Q: The target is the sulfurtransferase complex subunit TusB from Moritella.

Target sequence: MLHIIKSSPFSKNTFIDSLAYLNDGDAVIFIQDAVVITASQHKYAKILQDLTSQISIYTLSEDLKARGLKCILGKQVSYSEFVNLTTVHLQTQTWN

Starting minibinder sequence: SNPADDIAVSRAIEIVFIVAELYKAFLAVAGGDVKEVEKTKKTIKSLIKNYENLYNKVKGSASKELLAELKAAIDDLKKLL

A: All structures and binding outcomes here are predictions, with no measurements behind them.

Q: What does I15Q do to the binder?

A: Binder I15, on helix 1, rests against target T87. With glutamine there, the mutant is predicted to bind more weakly, and the starting design stays the parent sequence. The model cannot place the mutant reliably, so it is only an inference that a long, polar side chain suits this spot less than a compact, branched one.

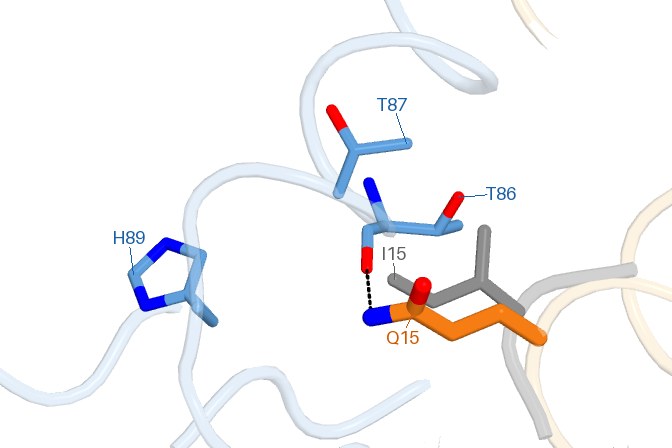
I15Q near target T86, T87 and H89, with the old side chain gray, the new one orange and target residues blue. Each close-up shows one of several predicted models, with close polar atoms joined by dashes; the text follows the consensus of the predictions, so the two can differ.

Q: What about S46I, on helix 2?

A: Binder S46 has no lasting contact with the target. The modelled interface improves, and S46I enters the parent sequence. I46 has no steady partner either, but the binder shifts. Its R11 trades hydrogen bonds to the backbone of target T86, H89 and L90 for the backbone of T92, and its I15 gains contact with target T86 and T92. The benefit may be indirect, as contacts at position 46 do not explain it.

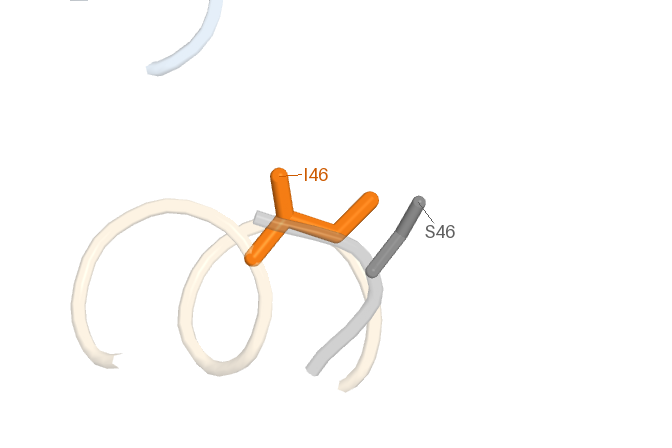
S46I, with no target residue close enough to be drawn.

Q: How does E21S+F26M+L47V fare?

A: Binder E21 hydrogen-bonds to target Q32, F26 lies against target E62 and Y79, and L47 meets target V83 and T87. This mutant is far less likely to bind, by the model, and is dropped. No dependable bound structure emerges. Shorter side chains at 21 and 47 might fall short of their partners, and 26 loses its ring, but these effects cannot be separated.

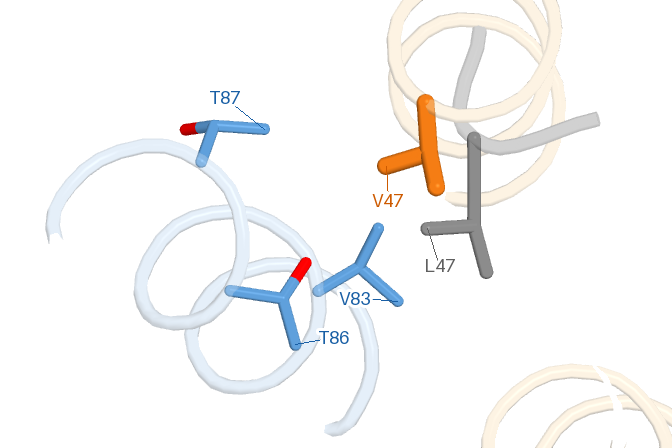
L47V with target V83, T86 and T87.

Q: And T43L?

A: Binder T43, on helix 2, touches target V83. The mutant is predicted to bind more tightly, so T43L is kept. Leucine spans target S80, V83 and N84, probably because a longer nonpolar side chain covers more of that helix. Binder E36 also gains a hydrogen bond to target S80, and binder I46 now reaches target T87, although binder I18, V19 and L22 give up some contact.

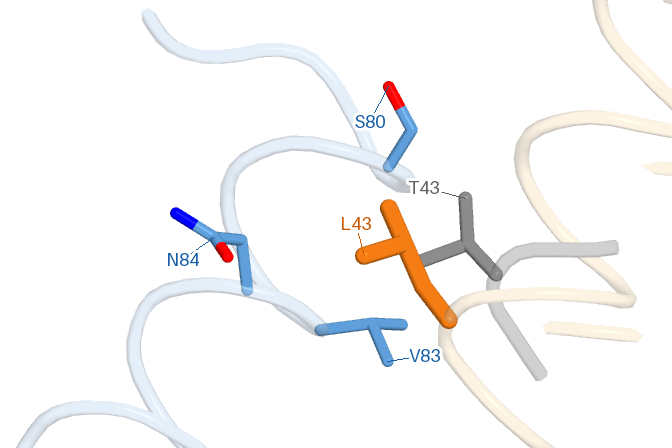
T43L with target S80, V83 and N84.

Q: What happens with L22F?

A: Binder L22, on helix 1, sits in a hydrophobic patch formed by target I31, L60, Y79 and F82. The mutant is a poorer predicted binder, and leucine stays. Phenylalanine keeps those partners and adds target Q32, but binder I18 loses touch with target K6 and T94. The larger ring may prop the neighbouring turn of the helix away from the target.

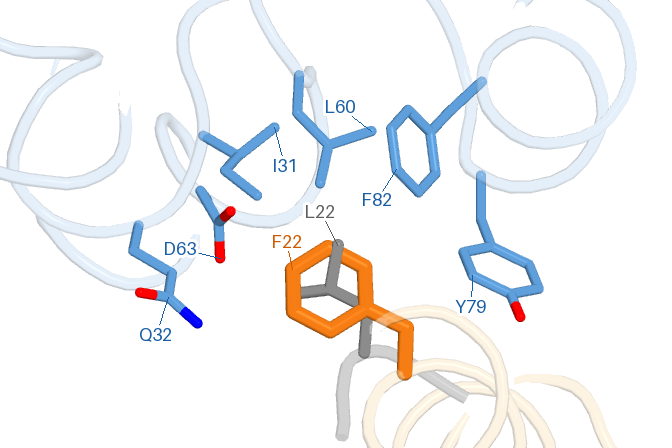
L22F with target I31, Q32, L60, D63, Y79 and F82.

Q: What is the effect of L47H?

A: In the parent sequence, L47 leans on target T87. The modelled interface deteriorates sharply, so the mutation is not kept. There is no trustworthy arrangement to inspect, but a rigid, polar histidine ring is plausibly a poor substitute for leucine beside the methyl groups of the target's valine and threonines.

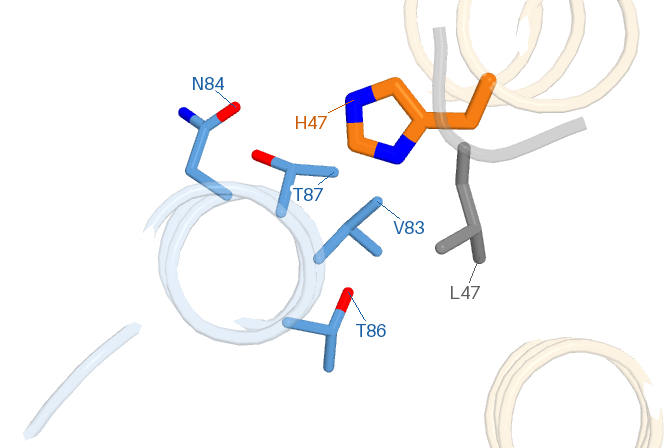
L47H with target V83, N84, T86 and T87.

Q: How about R11Y+E14H+I18Q, all on helix 1?

A: Binder R11 hydrogen-bonds to target Q93 and the T92 backbone, E14 grazes target T94, and I18 nestles against target K6, F82 and T94. The mutant is predicted to bind much more weakly and is set aside. Its position on the target is uncertain. Losing arginine's hydrogen bonds or isoleucine's nonpolar surface could be responsible, though no one mutation can be blamed.

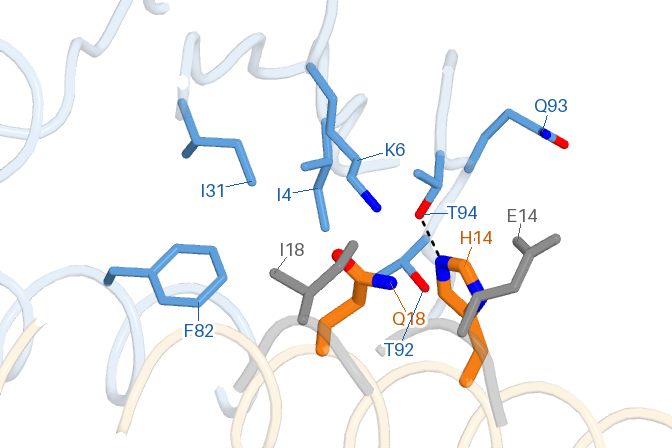
I18Q and E14H with target I4, K6, I31, F82, T92, Q93 and T94.

Q: What does R11N+F26V+I46Y give?

A: Binder R11 bonds to target T92 and Q93, F26 contacts target Y79, and I46 contacts target T87. The result is a far poorer predicted binder, leaving the parent sequence unchanged. The model finds no convincing way to dock it. Reduced reach at 11 and 26, or added bulk at 46, might each contribute.

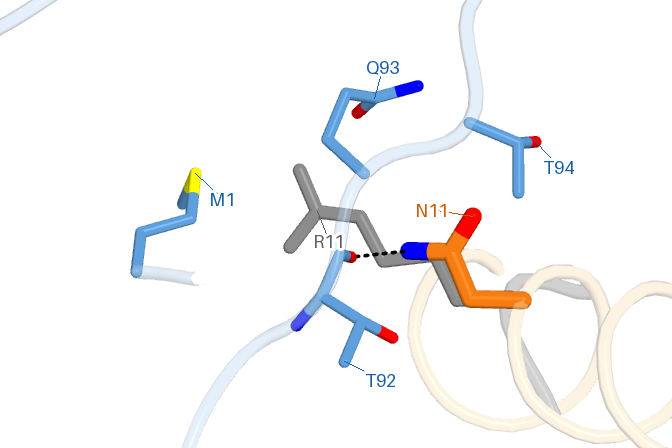
R11N with target M1, T92, Q93 and T94.

Q: And F26A by itself?

A: The ring of binder F26 lies against target Y79. With alanine, the design is much less likely to bind, by the model, and F26 stays. A26 still touches Y79, but binder Y23 loses its contact with that tyrosine, and binder V19 loses its backbone hydrogen bond to it. Binder E36 gains a hydrogen bond to target S78 yet approaches the like charge of target E62. The large ring probably helps hold the binder in place around Y79.

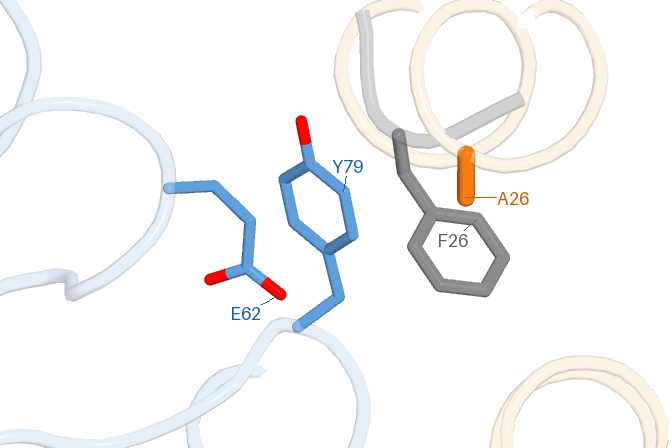
F26A with target E62 and Y79.

Q: What comes of I15T+Y23W+I44L?

A: Binder I15 touches target T86 and T92, Y23 touches target Y79, and I44 touches target Y79 and V83. This mutant is a better predicted binder, and all three mutations join the parent sequence. T15 keeps the T86 contact and hydrogen-bonds to T92, W23 rests on Y79 and adds a backbone hydrogen bond to it, and L44 retains V83. Binder R11 also gains a hydrogen bond to target Q91 and lies along Q91 and T92. The added polar pairing may help, but the credit belongs to the set.

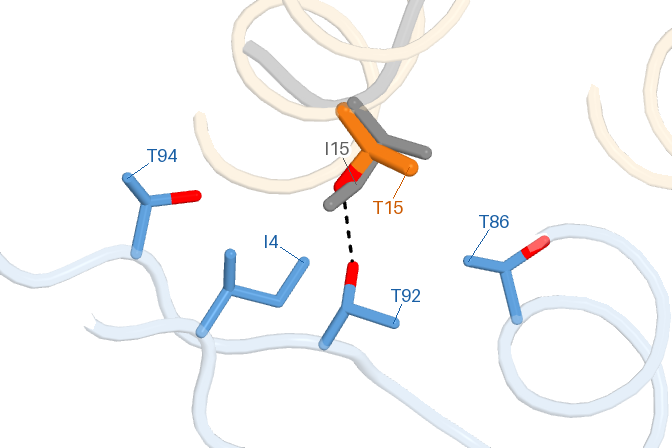
I15T with target I4, T86, T92 and T94.

Q: How does L44W compare with that?

A: Binder L44 sits against target V83. The mutant is predicted to bind more weakly, so L44 remains. Tryptophan touches both V83 and Y79 and hydrogen-bonds to the latter, while binder E21 forms a salt bridge with target K6. However, binder W23 loses its backbone bond to Y79, and binder T40 parts from target S80. The bulky ring may disturb a fit worth more than the contacts it adds.

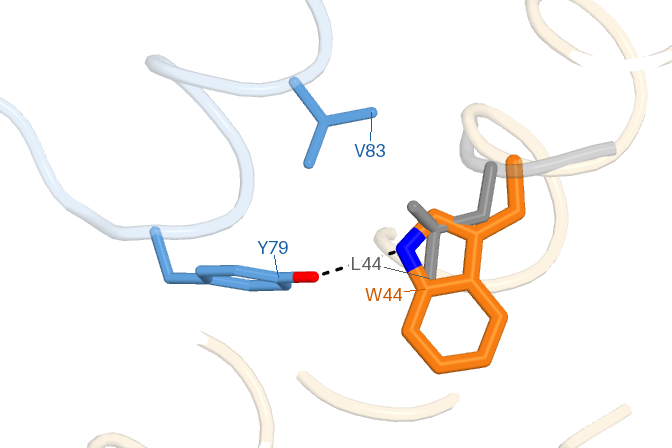
L44W with target Y79 and V83.

Q: What about I18E?

A: Binder I18 is tucked among target I4, K6, F82 and T94. The modelled interface deteriorates greatly, and isoleucine is retained. Glutamate makes a salt bridge with target K6, hydrogen-bonds to Q32 and touches I31, but leaves I4, F82 and T94. Binder E21 also loses its own bond to Q32. The charge pair apparently cannot repay the lost hydrophobic contact and the cost of drawing a carboxylate out of water.

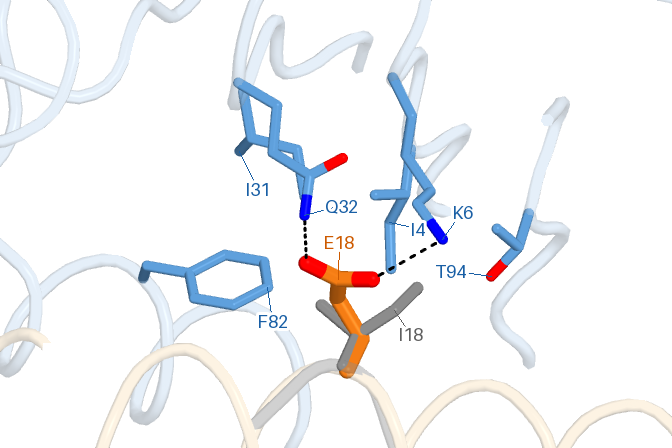
I18E with target I4, K6, I31, Q32, F82 and T94.

Q: What does T15S do?

A: Binder T15 touches target T86 and hydrogen-bonds to target T92. The mutant is far less likely to bind, by the model, so threonine stays. No reliable complex is predicted. Serine keeps the hydroxyl but lacks the methyl group. Since isoleucine is tolerated here and glutamine is disfavored, branching close to the backbone seems to matter more than hydrogen bonding alone.

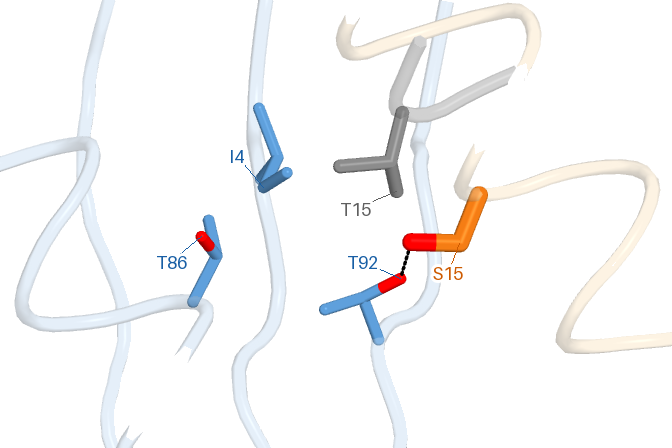
T15S with target I4, T86 and T92.

Q: And F26L+E36L+L47Q?

A: Binder F26 meets target Y79, E36 hydrogen-bonds to target S80, and L47 covers target T86 and T87. Predicted binding is much weaker, and none of the mutations is kept. The model settles on no clear placement. The result fits the earlier single mutations at 26 and 47, but says nothing separate about E36L.

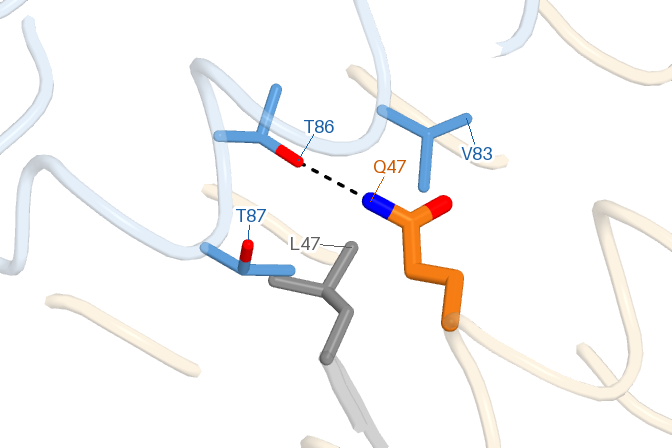
L47Q with target V83, T86 and T87.

Q: How does T40E turn out?

A: Binder T40, on helix 2, lies against target Y79 and S80. This is a much poorer predicted binder, and the parent sequence stands. Without a credible bound structure the cause is uncertain, but a longer, charged side chain may not fit where the helices come close.

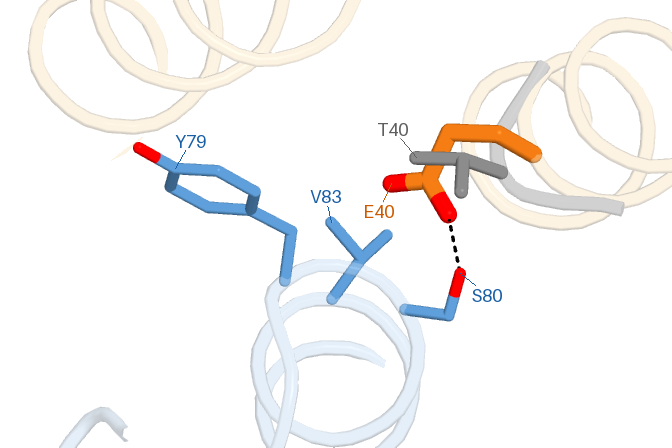
T40E with target Y79, S80 and V83.

Q: What happens with R11D+F26A+L43E?

A: Binder R11 engages target Q91, T92 and Q93, F26 touches target Y79, and L43 spans target S80, V83 and N84. The modelled interface deteriorates severely, and the mutant is discarded. D11 only brushes T92, and A26 has no steady partner. E43 keeps V83 and hydrogen-bonds to N84 but leaves S80. Binder I18 and L22 also lose target I4 and L60, respectively. F26A was already very costly alone, so the share of the other two is unclear.

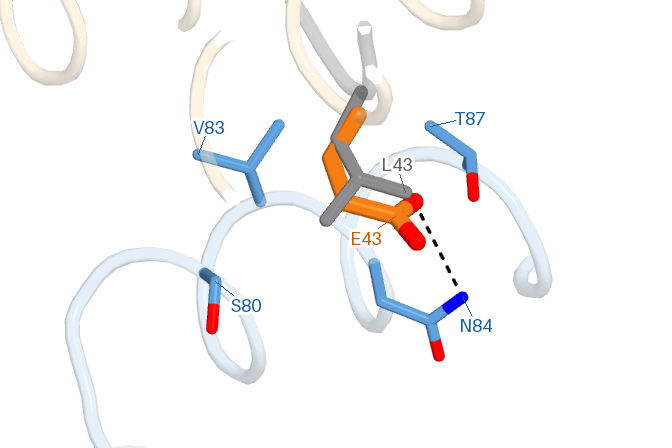
L43E with target S80, V83, N84 and T87.

Q: What is the effect of E14Q?

A: Binder E14 rests against target T94. Predicted binding is essentially unchanged, and the parent sequence keeps E14. Glutamine makes the same contact, which suggests that the charge matters little here. Binder R11 no longer lies against target Q91, nor binder I18 against target I4, with no evident cost.

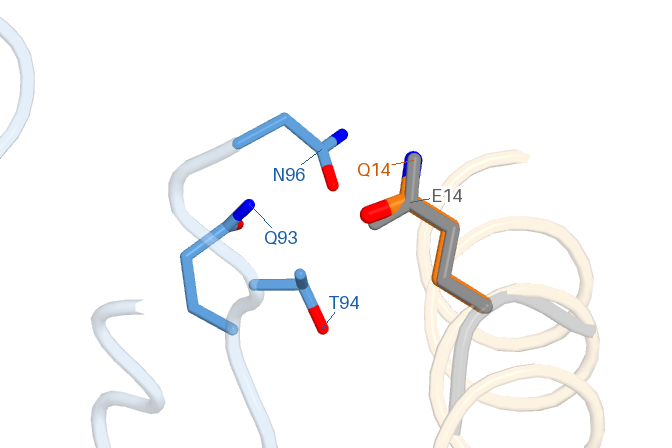
E14Q with target Q93, T94 and N96.

Q: Which design is best overall?

A: It is the one carrying I15T+Y23W+T43L+I44L+S46I. It is predicted to bind far more tightly than the start, and its interface is modelled with confidence.

Final sequence: SNPADDIAVSRAIETVFIVAELWKAFLAVAGGDVKEVEKTKKLLKILIKNYENLYNKVKGSASKELLAELKAAIDDLKKLL

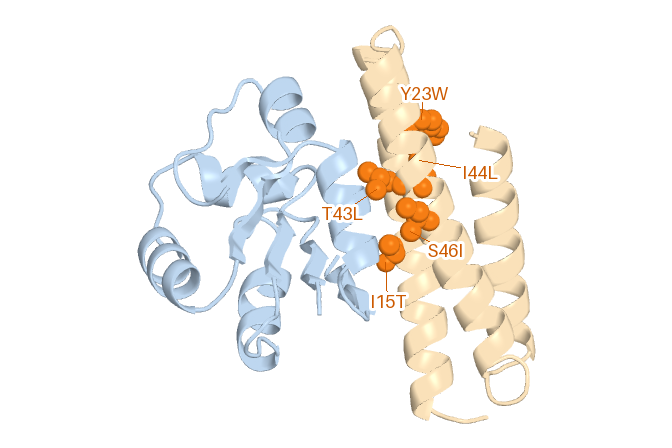
The final complex, with the target pale blue, the binder pale orange and side chains that differ from the start as orange spheres.

Q: What does this target want from a binder?

A: The predictions favor a hydrophobic centre edged with hydrogen bonds. On binder helix 1, that means aliphatic I18 and L22 around target F82, with aromatic W23 and F26 against target Y79. Position 15 favors a branched side chain, such as threonine between target T86 and T92. Binder R11 and E21 supply hydrogen bonds to target glutamines, though neither is varied alone, and position 14 accepts glutamate or glutamine.

On binder helix 2, the predictions favor compact T40 and aliphatic L43, L44, I46 and L47 along the target helix from Y79 to T87. They disfavor glutamate at binder positions 18 or 40, large rings at 22 or 44, histidine at 47, alanine at 26, and serine or glutamine at 15. They also argue against adding a salt bridge or hydrogen bond at the expense of the existing nonpolar fit.